Editing an antibody Fv against the blue-light sensor BLUF

The target was the blue-light sensor BLUF: MSELMTISYRSLARLREPSSQLQAILEESRQRNDELGVTGILLFDGTYFMQTIEGPVEATASVFARIVEDGRHDDVVPFGVAKIAKRAFPDWTMELIGPEVTADIVPDMEEFDFTDRRLRLVHKAVKKIAA

The starting Fv, with heavy (HC) and light (LC) chains each numbered sequentially: VH: EVKLVESGGGLVQPGGSLKLSCATSGFHFSLFPMYWVRQNSEKRLEWVAFIYSNGSKTFYADIVKGRFTISRDNAKNTLYLQMSRLKSEDTAMYYCTRHSRIIEEDDGDYDTLEDWGQGTLVTVSA VL: DIQMTQTTSSLSASLGDRVTISCRASQDIEDDLNWYQQKPDGTVKLLIFYADRLQSGVPSRFSGSGSGTDYSLTISNLEQEDIATYFCQQLDGYIVTFGGGTKLEIL

Structure prediction before any mutation:
Amino acid sequence: MSELMTISYRSLARLREPSSQLQAILEESRQRNDELGVTGILLFDGTYFMQTIEGPVEATASVFARIVEDGRHDDVVPFGVAKIAKRAFPDWTMELIGPEVTADIVPDMEEFDFTDRRLRLVHKAVKKIAA
Amino acid sequence: EVKLVESGGGLVQPGGSLKLSCATSGFHFSLFPMYWVRQNSEKRLEWVAFIYSNGSKTFYADIVKGRFTISRDNAKNTLYLQMSRLKSEDTAMYYCTRHSRIIEEDDGDYDTLEDWGQGTLVTVSA
Amino acid sequence: DIQMTQTTSSLSASLGDRVTISCRASQDIEDDLNWYQQKPDGTVKLLIFYADRLQSGVPSRFSGSGSGTDYSLTISNLEQEDIATYFCQQLDGYIVTFGGGTKLEIL
């Protein structure tokens, strides 16, 4: 039996064609995460990403290692790293929250880092949108 | 198991330099921000320096700013503190500590200095 | 900056006693307070986080309480291994502030 882990991070997006690249990121993430038993969310405000991934410890660390090497962003700063008893997003292999909704949830994403304690509130807001 | 081991302390004259190291194991070092915290002869604890998990930003207590440099090598799982222009008031036991965020789904996010090394003693004396 | 005050610097008690160590913040810190134990050999361990949450592996005879500016650490049924100095700590962004410590001795 594998323990569960969560990893959240903020990064600077490096997208030349945001619409098509976001679609590709979402499709690639869903396929990879489904194969590895990983779930999560991806927020994009037009400039920055914020993502949470969760799953078995080794699988989640493996997915994060691939995320760090992805050329479609840089300045990856992880935060919210913990072992968890249950997933926040058990039904989502990955869901993308676009710029308009993300701006309402995290209007100052540029300033968001590990010193910011709003991650749980961000997750709650995302869950309300899905309901 | 989490392990942090400081080294590089010693006796140095005022104006001298030292480089401290903190070797880590038992956790994914590159995921965690790190602190240096020191304890002086009066047993008071004070933070010295702080570094992001990827090393992109560093922060310093005012009393060491410009004299100390925190750095990390994530490939070697090692934290560093370069100390220069040392003063007698820098005499202390220096600890490396792991900053951890605890997530409680119903309560919120909390920050701790969850893991501490054993410390390395720096003595600045003429 | 926020200042953390532990007015009792030293405290003596007998085995089996119940002791309470106080910590005061210069402003409301909304329960964002941690407690640490430093053994005589210098080893430091996290005991309590968020004012009253027990860290994994810490004996249940340790408990925390308080709110606003006033916080306490209580040790019930004192044991020899509890000889240590106890520090409260808060964190504001990346700025860490510790209390001055309370040294506990067992008679």

All structures and binding effects described here were predicted by computation, and none was an experimental finding.

1. Introduced into the starting binder, HC T112Y was a predicted improvement for binding. In CDR-H3, the threonine had made no steady target contact, and the tyrosine only grazed target K83. Elsewhere, HC N54, H99 and I102 gained packing against target P78, F114 and K83, respectively, while HC R101 lost a hydrogen bond to the target D116 backbone. The larger side chain may have helped indirectly, by positioning the loop. This mutant became the current lead.

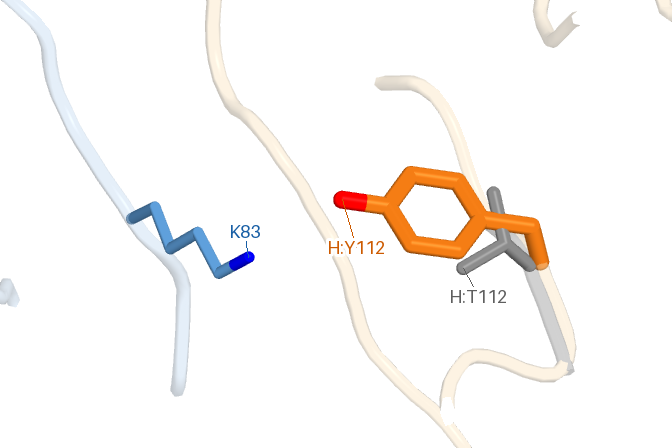
HC T112Y near target K83, with the old side chain in gray, the new one in orange and the target residue in blue. Only one of the repeated predictions is pictured each time, with dashes for its possible hydrogen bonds; some don't hold up in repeat predictions, and the text doesn't count them.

2. Edited by HC R101T + LC Y94F, the binder was predicted to bind much less strongly than the current lead. The CDR-H3 arginine had hydrogen-bonded to the backbone of target F79 and F114. Threonine lost those bonds but kept the packing against target A82 and the main-chain bond with target K83. The LC edit removed a glancing contact between CDR-L3 and target T115, and the overall pose shifted.

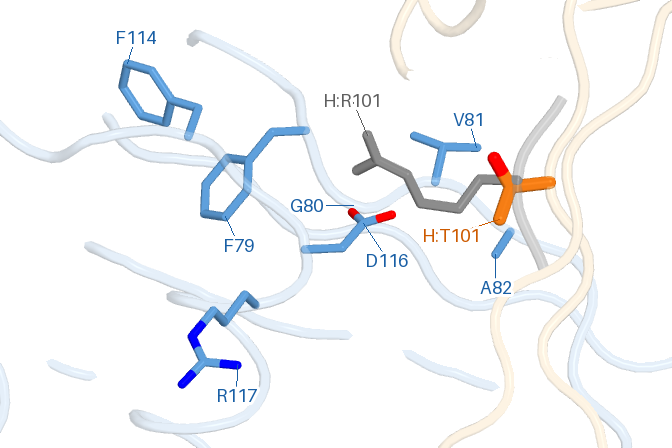
HC R101T with target F79 to A82, F114, D116 and R117.

3. Predicted binding after HC R101T alone was also greatly reduced, so the LC edit was not needed for a large loss. The same side-chain hydrogen bonds disappeared, and HC P33 and F50 came away from target F114. Arginine's long arm, tipped with hydrogen-bond donors, probably reached backbone carbonyls that threonine could not.

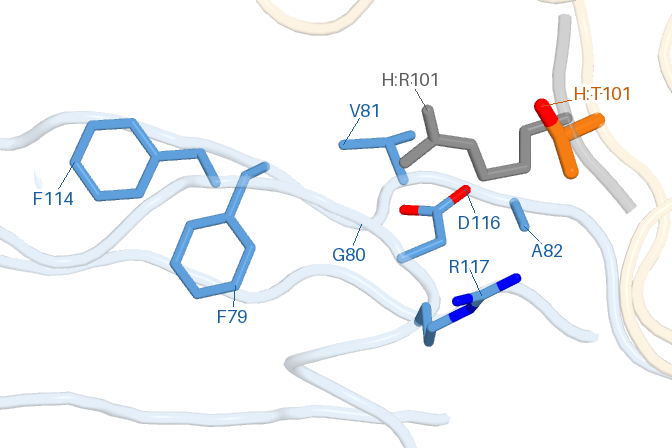
HC R101T as a single edit, with target F79, A82, F114 and nearby residues.

4. With HC S53Y + HC D111G in place, the modelled binder underperformed the current lead. In CDR-H2, tyrosine turned a light touch on target P78 into packing against target P78, V81 and F114. In CDR-H3, however, glycine gave up a salt bridge to target R117, and HC F32 and P33 lost their packing on target V81 and F114. The ring may have displaced its neighbours, or glycine may have loosened the loop.

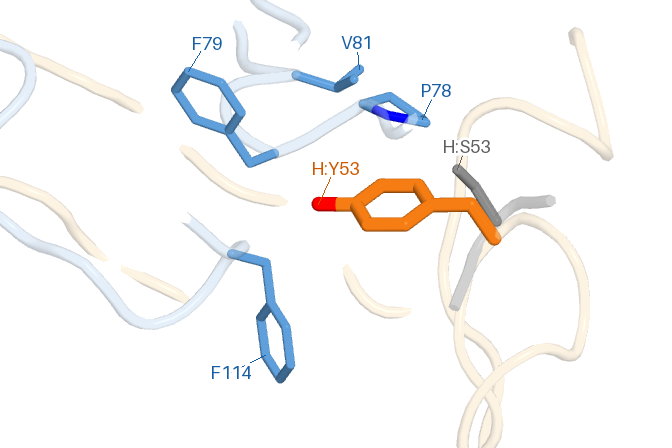
HC S53Y with target P78, F79, V81 and F114.

5. HC N54D + HC D109E was a computed gain for binding. The CDR-H2 aspartate stayed against target P78 but, lacking asparagine's donor group, lost the hydrogen bond to the target V76 backbone. In CDR-H3, HC D109 had only brushed target R117. The longer glutamate formed salt bridges with target R117 and R120, and its backbone hydrogen-bonded to the former, although LC D32 lost its own bridge to that arginine. Better charge pairing was a plausible cause, but neither edit was tested alone. Both entered the current lead.

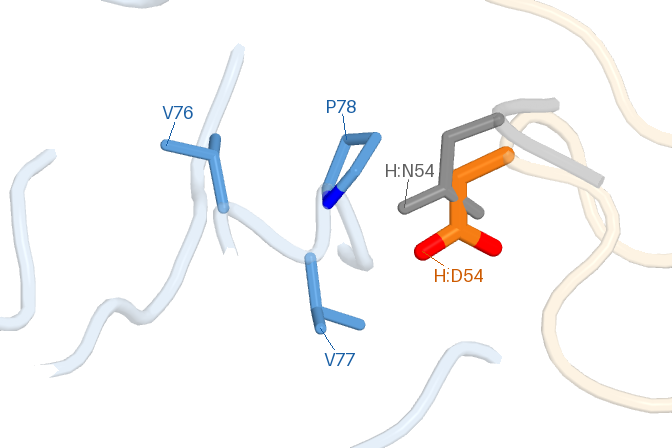
HC N54D with target V76, V77 and P78.

6. Once edited by HC E109D + HC D111Y, the binder was expected to bind more strongly still. Restoring HC D109 surrendered the glutamate's salt bridges and put like charges together near target D116. HC Y111 exchanged a salt bridge with target R117 for hydrogen bonds to the backbone of target F114 and D116, plus packing along target T115, D116 and R117. A broad ring with a hydroxyl seemed to suit this target loop well enough to outweigh the lost bridges. The current lead now carried HC N54D + HC D111Y + HC T112Y.

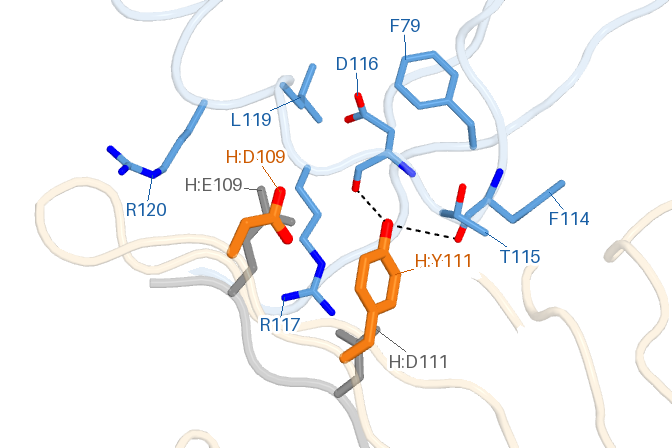
HC E109D + HC D111Y with target F79, F114 to R117, L119 and R120.

7. Computed binding after HC Y112D fell sharply. The tyrosine had only skimmed target K83, yet with aspartate the binder could not be placed reliably, leaving no new contacts to interpret. A nearby lysine did not make an acid welcome, perhaps because the loop needed hydrophobic bulk here.

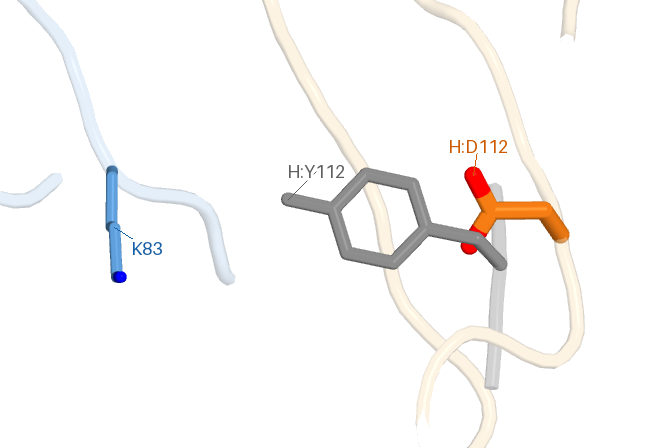
HC Y112D with target K83.

8. Carrying HC H99F, the binder fell far short of the current lead in predicted binding. Both histidine and phenylalanine, at the start of CDR-H3, made only marginal contact with target F114, so the direct contacts did not explain the drop. HC R101 lost a salt bridge to target D116 and HC D109 lost its packing against target R117, suggesting a disturbance across the loop.

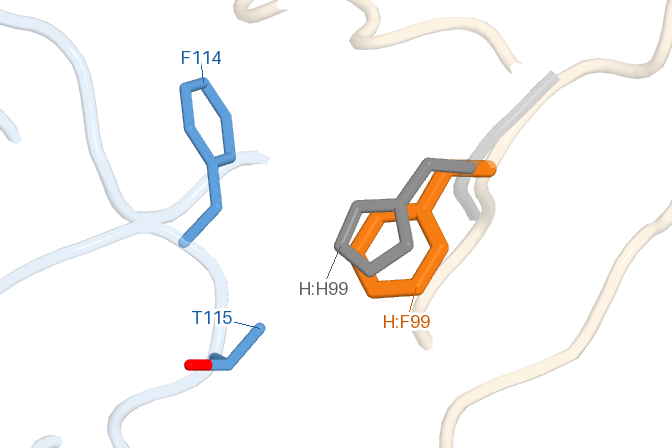
HC H99F with target F114 and T115.

9. Introduced together, HC I102A + HC Y112S were a large predicted setback. The isoleucine had rested against target K83 and the tyrosine had grazed it, whereas neither small replacement held a steady contact. HC R101 also lost its bonds to target K83 and D116. Removing bulk probably left CDR-H3 less well supported, though the share of each edit was unknown.

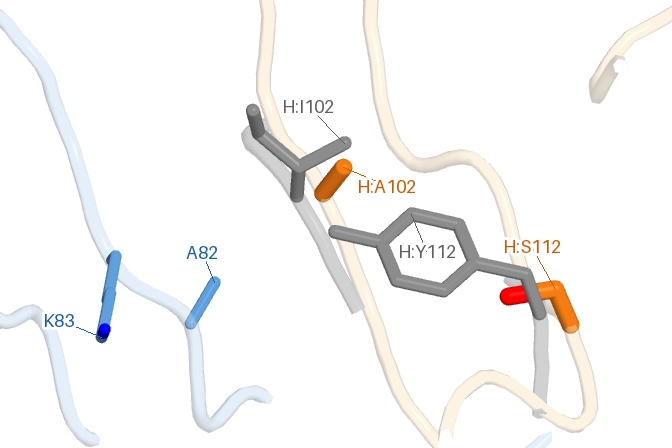
HC I102A + HC Y112S with target A82 and K83.

10. Edited by HC I103V, the binder was predicted to hold the target less strongly. This CDR-H3 isoleucine had lain against target A82 and paired its backbone with target K83, while valine met target I84 and R120 instead. HC R101 traded hydrogen bonds with target F79, K83 and D116 for contact with target G80. Removing a single methylene apparently changed how the loop lay along the target strand.

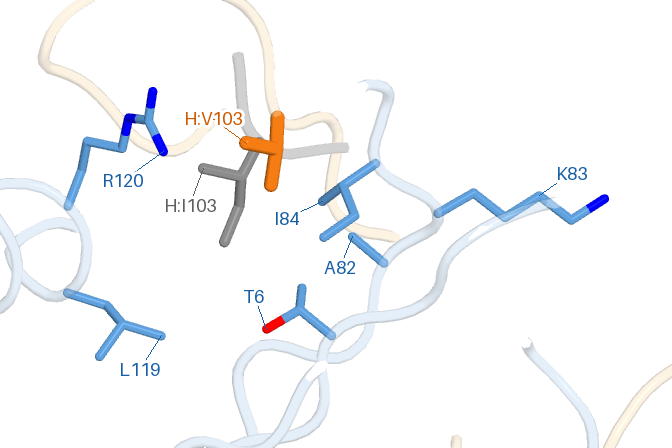
HC I103V with target T6, A82 to I84, L119 and R120.

11. Modelled binding after HC H99Y + HC I102F was reduced. Tyrosine, like histidine, scarcely reached target F114, while phenylalanine extended the isoleucine's packing from target K83 onto I84 and A85. Meanwhile, HC R101 lost its bonds to target F79 and D116. The added packing seemingly did not repay those polar losses, and both replacements of HC H99 had now coincided with a broken salt bridge to target D116.

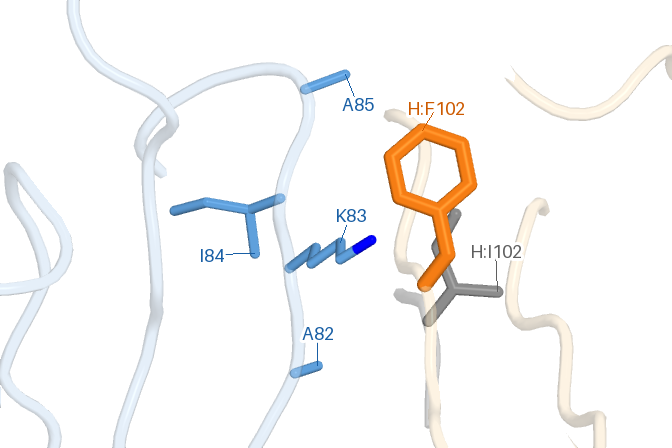
HC I102F with target A82, K83, I84 and A85.

12. With HC D109Q + LC G93Y in place, the binder was predicted to trail the current lead by a wide margin. Glutamine replaced the like-charge approach to target D116 with a hydrogen bond and packing, but let go of target R117. In CDR-L3, tyrosine lost the glycine's faint contact with target T115. Relieving a repulsion was thus not enough, and either the missing acid or the bulk replacing a flexible glycine could have been responsible.

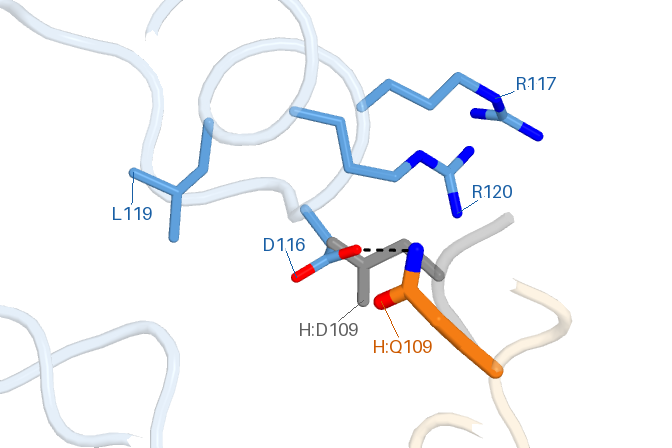
HC D109Q with target D116, R117, L119 and R120.

13. HC Y111N + LC L91I was a major setback for computed binding. Asparagine retained none of the tyrosine's hydrogen bonds or packing along target F114 to R117. At LC position 91 in CDR-L3, both leucine and isoleucine merely brushed target R117. The lost tyrosine was therefore the likelier cause, although the edits were not separated.

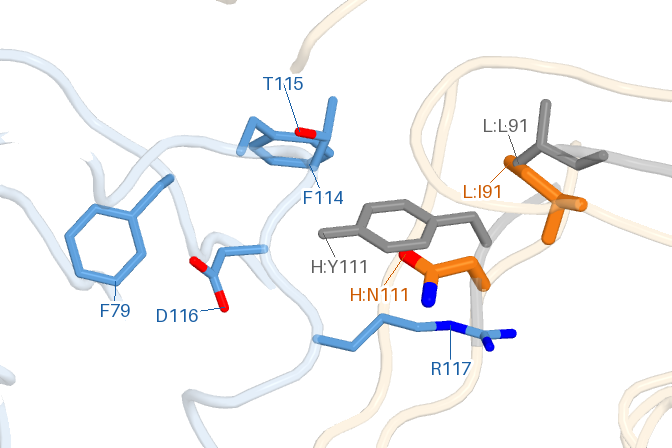
HC Y111N + LC L91I with target F79 and F114 to R117.

14. When edited by HC R101G + HC Y111F, the binder was expected to bind far more weakly. Glycine kept only the main-chain bond to target K83, losing the arginine's contacts with target F79, A82 and D116. Phenylalanine left the target F114 to R117 loop and settled against target A82. The tyrosine hydroxyl may have held the ring in place, but replacing the arginine had already been costly alone in mutant 3.

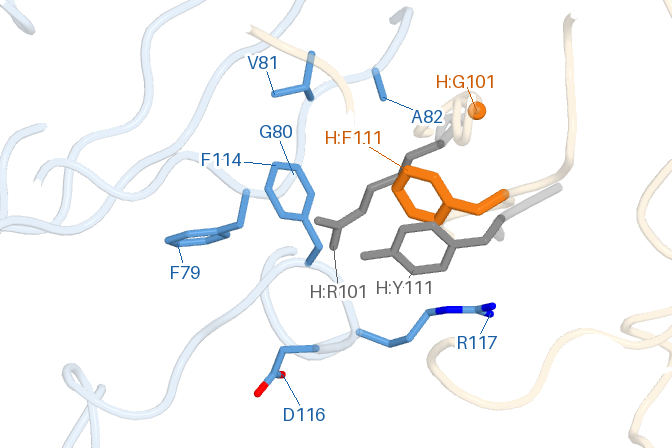
HC R101G + HC Y111F with target F79 to A82, F114, D116 and R117.

15. Predicted binding after HC Y112I was about unchanged, and the current lead was kept. Isoleucine lacked the tyrosine's slight touch on target K83. The contacts of HC R101 and I102 with that lysine also lapsed, as did HC S53's with target F114, at no clear cost. Since threonine and aspartate had both fared worse than tyrosine, this position probably contributed hydrophobic support more than direct contact.

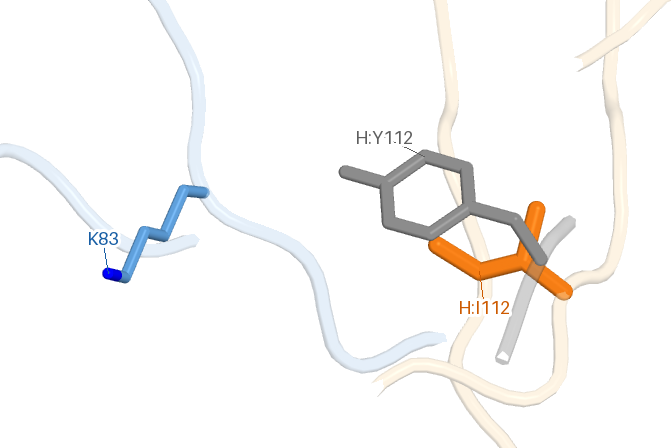
HC Y112I with target K83.

The best design overall was mutant 6, carrying HC N54D + HC D111Y + HC T112Y. It was predicted to bind far better than the starting Fv, and its interface was modelled with confidence.

Its sequence was: VH: EVKLVESGGGLVQPGGSLKLSCATSGFHFSLFPMYWVRQNSEKRLEWVAFIYSDGSKTFYADIVKGRFTISRDNAKNTLYLQMSRLKSEDTAMYYCTRHSRIIEEDDGDYYYLEDWGQGTLVTVSA VL: DIQMTQTTSSLSASLGDRVTISCRASQDIEDDLNWYQQKPDGTVKLLIFYADRLQSGVPSRFSGSGSGTDYSLTISNLEQEDIATYFCQQLDGYIVTFGGGTKLEIL

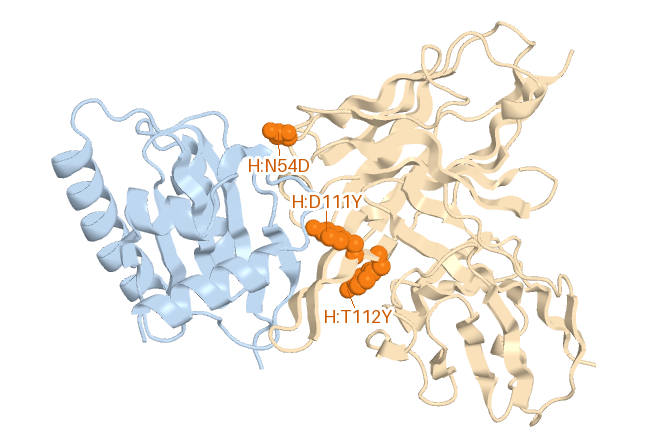
The whole final complex, with the target in pale blue, the binder in pale orange and the side chains of HC N54D + HC D111Y + HC T112Y as orange spheres.

The predictions favored a CDR-H3 that spanned the target strand around A82 and K83 and the target loop from F114 to R117. That called for a long, positive hydrogen-bond donor at HC R101, a ring with a hydroxyl at HC Y111, and isoleucines at HC positions 102 and 103. Histidine at HC position 99 and a large hydrophobic residue at HC position 112 appeared to support this arrangement.

Around that core, the favored design placed HC L31 and F32 against target V81, and HC P33, Y52 and S53 against target F114. Acidic residues met the target's basic ones: HC E105 with target K127, HC E114 with target K83, and HC D109 and LC D32 with target R117.

The predictions disfavored shortening HC R101 or I103, phenylalanine at HC position 99 and aspartate at HC position 112. On the evidence of paired edits only, they also argued against removing HC Y111 or neutralizing HC D109. Extra aromatic packing brought no predicted gain when it came with the loss of established polar contacts to target D116 or R117.